The target is an AbiEi antitoxin C-terminal domain-containing protein from Bacteroidales.

Target sequence: MCIEDQLKKNGFVSTQGLTDWQEQQLQASVRKGEAMRLKNGVYAHIDALAGTMVDIRLIVPNGILCLWSAWSVYNLTTQIPNAYYVAIKRSRKVVLPEYPEFQLIYQSDKLLSIGATRKEIQGYDVPIFDVERSVCDVVKYRNKAGIDVMAEVLQAYLKRPDKNISLLMDYASKLRIRNTLNHYLEAWL

Starting minibinder: HDDDDDDDEKKKKKAKKIIKKLQKINKSLRKIFVKGLLEAKKLKDAYGLSDKQVKAIKKVLREIHRFFEKKINKMKRKQRKKLLQ

Modelled complex:
């Protein structure tokens, strides 16, 4: 399979390990308007950039999808994210592409491990916080999200048949927001 | 008594169909915008535009794309609310 066919099939390609000829083929696709160079070493097919999900692992190495992006994946809010929200290690410096738009959420290694999982979304293997961690995050980041979004996410979560309150409270303790979470659950439920 | 559930399923099915159509429009708009960004870069190489001039062109393209995407997303959110009740 040539690199242009691989780009069209997979949507995103790293130039790591590619020959000069293969990278020239990618550059030719960009000149034809069929691809975009997102950043050094990363190319995307134009059809993939039109989709609702992108290859987070390739664009933001070791990043974890979070906040509005995760809430949208889990149908916890009607709000549509205006960027890809990605949690990364505090010490990491990541070059972001001009398009699509990313919002980086810096966290310690300890917090990054809480509820970290993977989910297949539109053919991509997406690092993402699980449902319970994503719900805890609406409380942790309530000043950023706002009261209306927090209420929407909490109420939507409690309606889920697959909810795991024990796990939710365990995460809330580790994130040091257990008392705050209980306060809002008691006030709104 | 369950004919009300059937009506709800029809409303959700219609909402999903409309969301899918609106997403197709968004995909088309995103492709136009991305192609516009690529063309703006070519203008620098082909006609000697300054970095400042190319940045200004890209800014206009972003504003136009943002305007239409906002309108489409407002419509999508309206339909998405029907699915979440």

Every structure and binding outcome here comes from computation rather than experiment.

## Positions 34, 38 and 84

Take glycine in place of the binder's Val34, tyrosine in place of Leu38 and proline in place of Leu84. On the target, Val34 touches Met36, Ile46, Leu49 and Tyr99; Leu38 touches Gly33 and Met36; and Leu84 touches Asn75, Thr77 and Thr78. Would dropping this mutant mean missing a better binder?

No, predicted binding falls sharply, and the start remains the working design. The mutant has no reliable modelled placement. Glycine removes a nonpolar side chain, and both glycine and proline can destabilize helices, but no single mutation can be blamed.

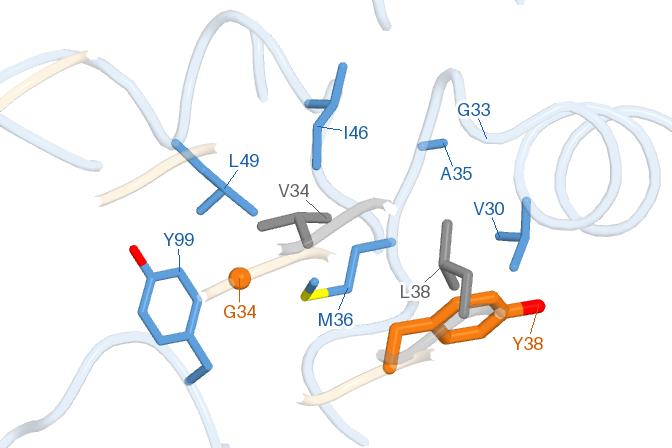
Tyrosine in place of Leu38 and glycine in place of Val34, with old side chains gray, new ones orange, and target residues, including Met36 and Tyr99, blue. In every panel, a dashed line is a polar contact in that particular model; the text goes by what most predictions agree on, which may be fewer bonds.

## Position 84

The binder's Leu84, on its second helix, lies against target Asn75, Thr77 and Thr78. Would methionine in place of Leu84 make binding worse or better?

Better, the prediction says, and this becomes the working design. Met84 keeps both threonine contacts and trades target Asn75 for Leu76. An unbranched, flexible side chain may settle more easily along this loop.

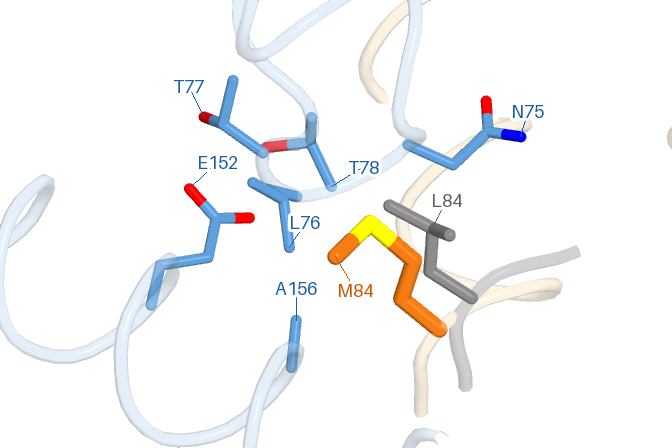
Methionine in place of Leu84, beside target Asn75, Leu76, Thr77 and Thr78.

## Positions 21 and 80

Now put glutamate in place of Lys21 and lysine in place of Arg80. Lys21, on the first helix, has no lasting target contact. Arg80, on the second, hydrogen-bonds to the backbone of target Thr77 and Gln79 and rests on Thr78 and Ile80. Does binding improve over the working design?

Yes, predicted binding improves, and both mutations are carried forward. Glu21 also stays out of contact, while Lys80 keeps arginine's partners except Gln79. Elsewhere, binder Lys58 settles against target Glu98. Lysine may fit the loop more comfortably, or the charge change at 21 may help; the two cannot be separated.

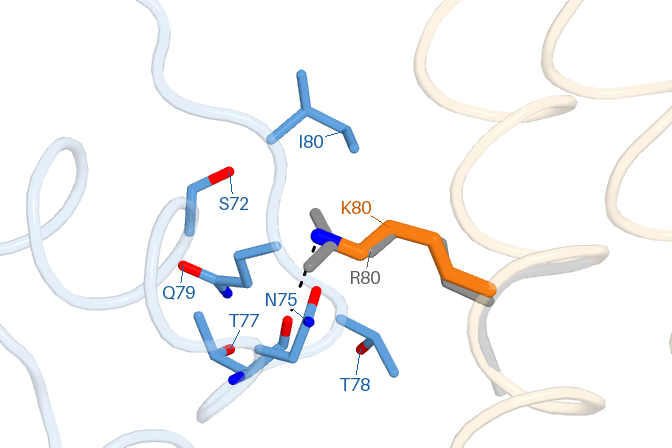
Lysine in place of Arg80, beside target Thr77, Thr78, Gln79 and Ile80.

## Position 84 again

Consider glutamine in place of Met84, which touches target Leu76, Thr77 and Thr78. If we skip this mutant, do we miss a better binder?

No, it is predicted to bind about equally, so Met84 stays. Gln84 touches only Thr78, and binder Lys80 loses its hydrogen bond to target Thr77. Since glutamine is also unbranched, shape may matter more here than hydrophobicity or the Leu76 contact.

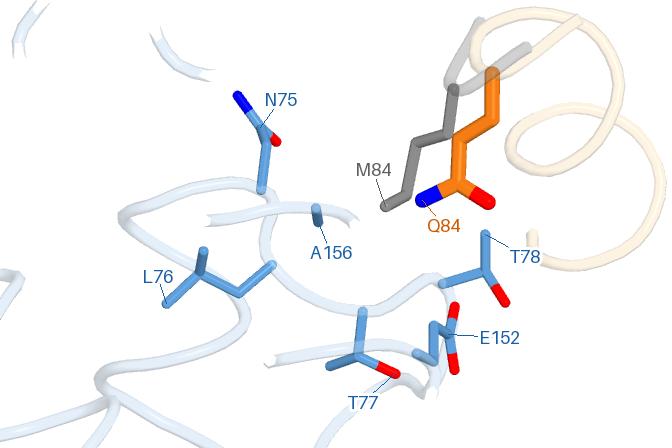
Glutamine in place of Met84, beside target Leu76, Thr77 and Thr78.

## Positions 27, 33 and 80

This mutant has tyrosine in place of Lys27, leucine in place of Phe33 and methionine in place of Lys80. On the first helix, Lys27 touches target Ala50 and Phe33 touches target Tyr99; Lys80 engages target Thr77, Thr78 and Ile80. Would you expect weaker binding or stronger?

Neither, as modelled, and the working design stands. Tyr27 adds a hydrogen bond to target Asp47, Leu33 still meets Tyr99, and Met80 keeps its packing without the hydrogen bond. Some binder contacts with target Glu98 disappear, so gains and losses may cancel.

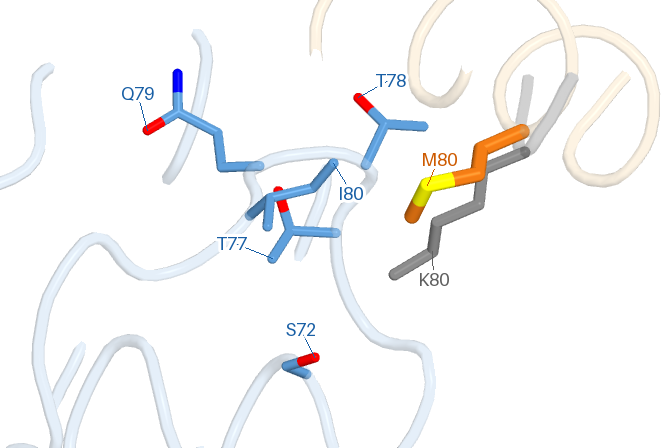
Methionine in place of Lys80, beside target Thr77, Thr78 and Ile80.

## Positions 35 and 77

Try alanine in place of Lys35 and tyrosine in place of Arg77. Lys35 only grazes target Gly33 and Ile46. Arg77, on the second helix, hydrogen-bonds to target Thr78 and lies along Thr78 and Gln79. Is this an improvement?

No, computed binding is far worse, and neither mutation is kept. Ala35 remains peripheral, Tyr77 touches only Thr78, and binder Arg62 loses its hydrogen bond to the backbone of target Glu98. A rigid ring at 77 may follow the loop poorly, though alanine could contribute.

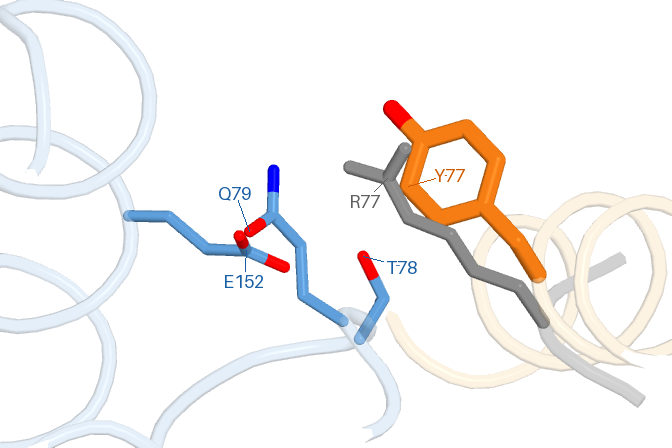
Tyrosine in place of Arg77, beside target Thr78, Gln79 and Glu152.

## Positions 31 and 37

Next come asparagine in place of Lys31 and phenylalanine in place of Leu37, both on the first helix. Lys31 forms a salt bridge with target Asp47 and touches Ile46 and Ala50; Leu37 touches target Met36. Would leaving this pair out cost us a better binder?

No, leave it out; predicted binding declines. Asn31 hardly reaches lysine's partners, although Phe37 adds target Glu98. Binder Arg30 and Lys42 each lose a hydrogen bond to the target's backbone, and Val34 leaves target Met36, suggesting that one or both mutations disturb how the helix sits.

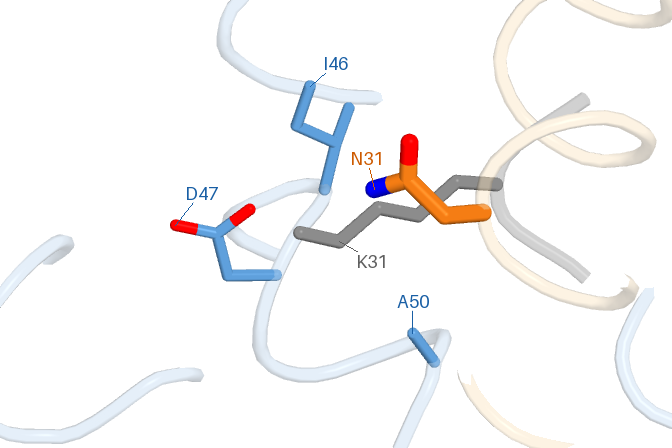
Asparagine in place of Lys31, beside target Ile46, Asp47 and Ala50.

## Positions 27, 73 and 76

Suppose we have histidine in place of Lys27 and valine in place of both Asn73 and Lys76. Lys27 touches target Ala50, while Asn73 rests on target Ile80 and Lys76 just brushes it. Does binding get worse or better?

Neither, by prediction, so nothing is carried forward. His27 hydrogen-bonds to the backbone of target Asp47, and the valines meet Ile80 much as before. Binder Arg77 gains contacts while Arg62 and Lys80 lose hydrogen bonds, plausibly an even trade.

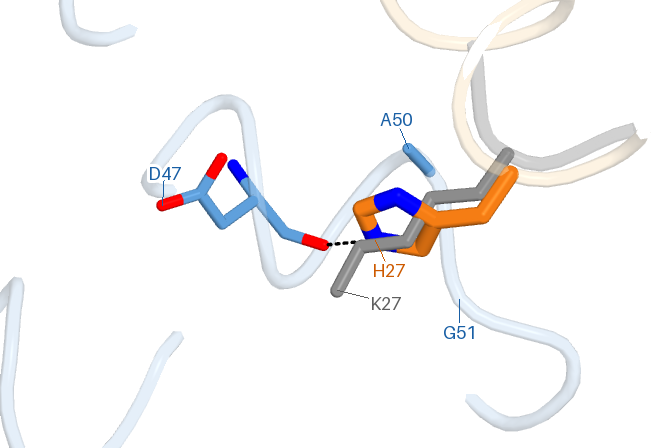
Histidine in place of Lys27, beside target Asp47, Ala50 and Gly51.

## Positions 58 and 77

Here leucine stands in place of both Lys58 and Arg77. Lys58, on the second helix, forms a salt bridge with target Glu98, and Arg77 holds target Thr78 and Gln79. Does this beat the working design?

No, modelled binding drops steeply, and the mutant is set aside. Leu58 cannot form the salt bridge, Leu77 retains only packing against Thr78, and binder Arg30 and Lys80 each lose a hydrogen bond. Either mutation could be responsible.

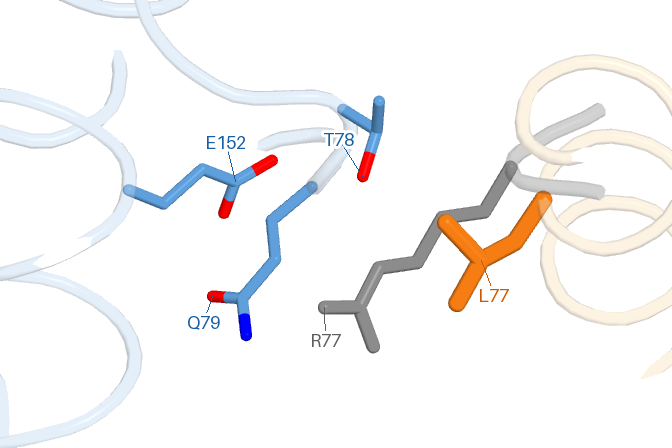
Leucine in place of Arg77, beside target Thr78, Gln79 and Glu152.

## Methionine at 77

What about methionine in place of Arg77, the partner of target Thr78 and Gln79? Would passing it over mean missing a better binder?

No, predicted binding is on a par, and Arg77 stays. Met77 gives up Thr78 but lies against target Gln79 and Ile80. Arginine's charge and hydrogen bond therefore seem replaceable, perhaps provided a long, flexible chain still reaches Gln79.

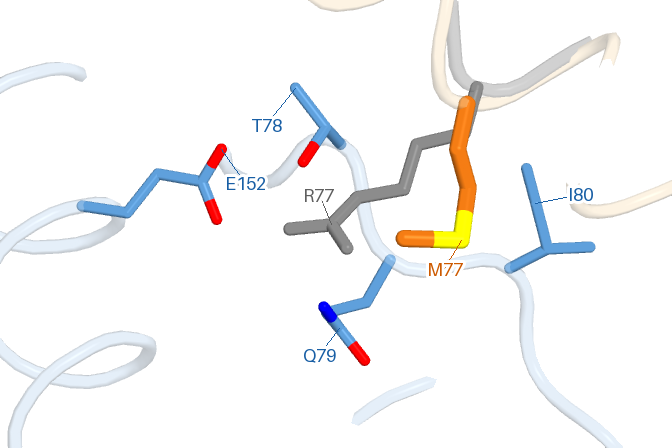
Methionine in place of Arg77, beside target Thr78, Gln79 and Ile80.

## Positions 33, 37 and 38

Picture glutamine in place of Phe33, methionine in place of Leu37 and phenylalanine in place of Leu38. Phe33 touches target Tyr99, both leucines touch target Met36, and Leu38 also meets target Gly33. Would this hurt binding or help it?

It is predicted to hurt badly, and the working design is unchanged. Gln33 still meets Tyr99, but Met37 shifts to target Glu98 and Tyr99, and Phe38 to target Arg31 and Gly33. Both abandon Met36, and losing that hydrophobic contact may explain part of the decline.

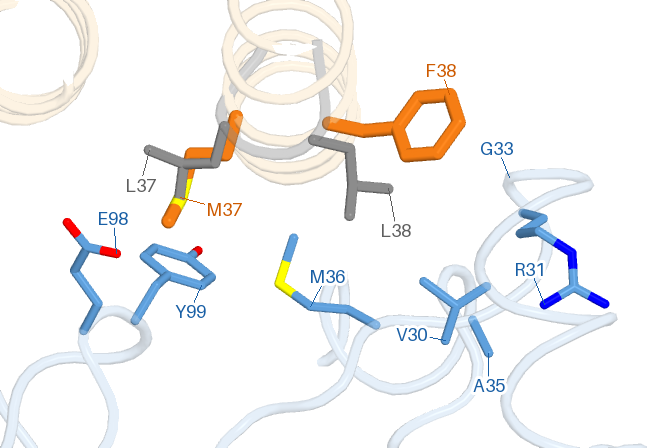
Phenylalanine in place of Leu38 and methionine in place of Leu37, beside target Arg31, Met36 and Tyr99.

## Positions 30, 33 and 84

Take tyrosine in place of Arg30, threonine in place of Phe33 and leucine in place of Met84. From the first helix, Arg30 hydrogen-bonds to the backbone of target Ala50 and Gly51. Phe33 touches target Tyr99, and Met84 spans target Leu76 to Thr78. Has binding improved?

No, it is computed to be far worse, and the mutant is discarded. No trustworthy bound arrangement emerges, so contacts cannot tell us why. Tyrosine cannot reproduce arginine's several hydrogen-bond donors, which may matter, but Leu84 also reverses an earlier gain and Thr33 may contribute.

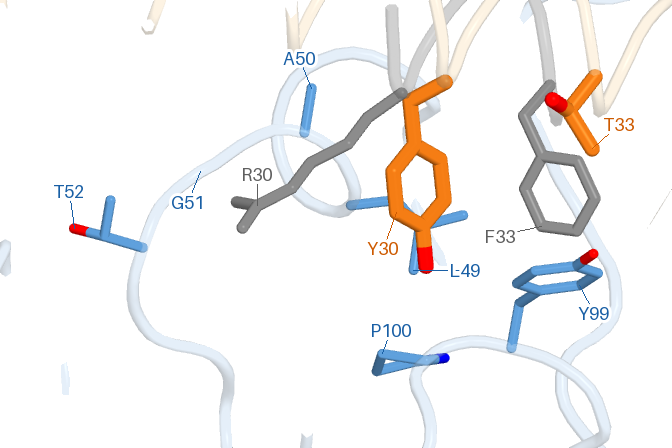
Tyrosine in place of Arg30 and threonine in place of Phe33, beside target Ala50, Gly51 and Tyr99.

## Leucine at 77

Now consider leucine in place of Arg77 alone, again facing target Thr78 and Gln79. If we drop it, do we lose a better binder?

No, drop it; predicted binding is much weaker. Leu77 touches only Thr78, and binder Arg62 and Lys80 lose hydrogen bonds to the target's backbone. This mutation suffices for a large loss, so the earlier pairing with Leu58 says little about Lys58. Leucine and tyrosine both miss Gln79 while arginine and methionine reach it, which points to reach and flexibility.

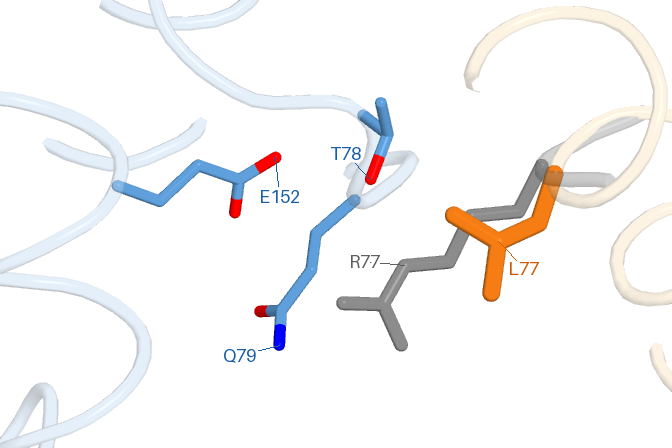
Leucine in place of Arg77, with target Thr78, Gln79 and Glu152.

## Positions 31 and 81

This mutant carries valine in place of Lys31 and arginine in place of Lys81. Lys31 pairs with target Asp47 and touches Ile46 and Ala50; Lys81, on the second helix, touches target Thr78. Should binding get worse or better?

Neither, in the prediction, so both lysines stay. Val31 keeps only Ile46, Arg81 still meets Thr78, and binder Arg77 gains contacts with target Thr78 and Ile80. The salt bridge looks dispensable, unless those gains mask its loss.

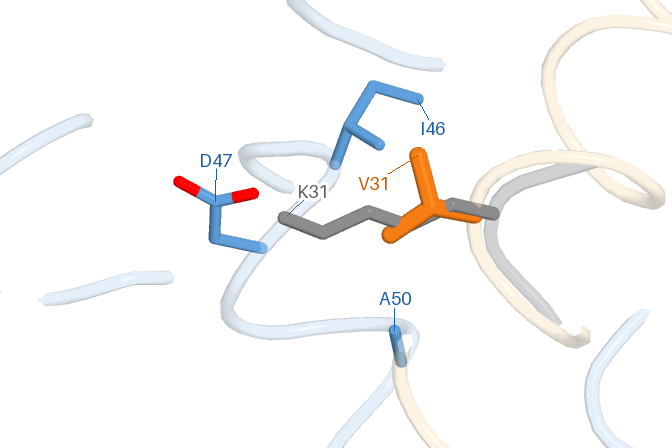
Valine in place of Lys31, beside target Ile46, Asp47 and Ala50.

## Positions 34, 38 and 62

Put isoleucine in place of Val34, methionine in place of Leu38 and tryptophan in place of Arg62. Val34 sits among target Met36, Ile46, Leu49 and Tyr99, and Leu38 meets target Gly33 and Met36. Arg62, on the second helix, hydrogen-bonds to the backbone of target Glu98. Does this improve on the working design?

Yes, predicted binding improves, and all three mutations are kept. Ile34 trades target Ile46 for Ala50, Met38 adds target Val30 and Ala35, and Trp62 lies across target Glu98, Tyr99 and Glu101. Fuller coverage of this largely nonpolar patch and its neighboring loop probably helps, though no single mutation can claim the credit.

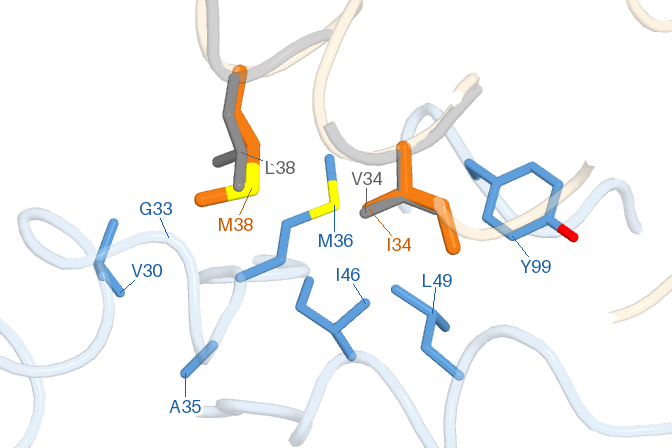
Isoleucine in place of Val34 and methionine in place of Leu38, beside target Val30, Met36, Leu49 and Tyr99.

## Positions 38 and 80

Try phenylalanine in place of Met38 and threonine in place of Lys80. Met38 covers target Val30, Gly33, Ala35 and Met36, while Lys80 engages target Thr77, Thr78 and Ile80. Would omitting this mutant mean missing a better binder?

No, modelled binding declines, and the working design stands. Phe38 touches Met36 and the target's own Leu38, Thr80 scarcely reaches Thr78, and binder Trp62 leaves target Glu98. The ring may fit poorly, the threonine may be too short, or both.

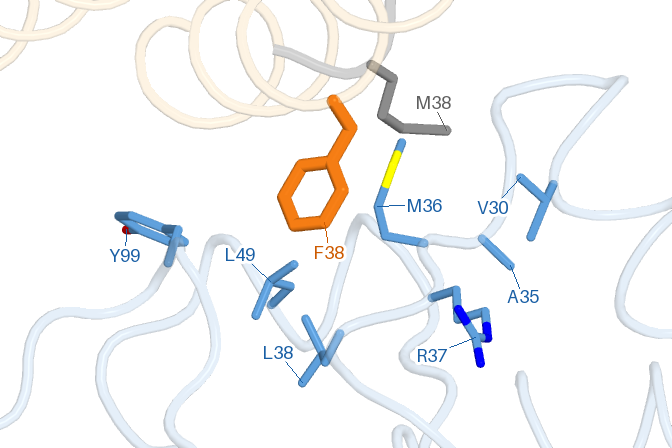
Phenylalanine in place of binder Met38, beside target Val30, Ala35, Met36 and Leu38.

## What does this target want?

The best design overall carries Glu21, Ile34, Met38, Trp62, Lys80 and Met84. It is predicted to bind far better than the start, with a confidently modelled interface.

Final sequence: HDDDDDDDEKKKKKAKKIIKELQKINKSLRKIFIKGLMEAKKLKDAYGLSDKQVKAIKKVLWEIHRFFEKKINKMKRKQKKKLMQ

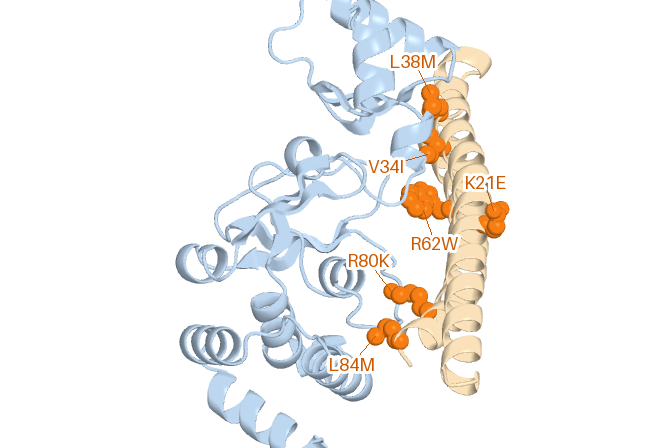
The final complex, with the target pale blue, the binder pale orange and side chains that differ from the start as orange spheres.

On the binder's first helix, the predictions favor nonpolar, nonaromatic side chains at 34 and 38, against the patch around target Met36. They also support keeping Arg30 by the backbone of target Ala50 and Gly51, and a hydrophobic residue at 33 against target Tyr99. Glycine at 34, aromatic rings at 38 and polar residues at 33 appear only in losing mutants, though always alongside other mutations. Position 27 seems tolerant.

On the second helix, the favored design sets Trp62 against the target loop from Glu98 to Glu101, flanked by salt bridges from binder Lys58 and Arg66. Along target Leu76 to Ile80, the predictions favor long, flexible side chains: arginine or methionine at 77, methionine or glutamine at 84 and, less certainly, lysine or methionine at 80. They argue against threonine at 80, tyrosine at 77 and, most clearly, leucine at 77.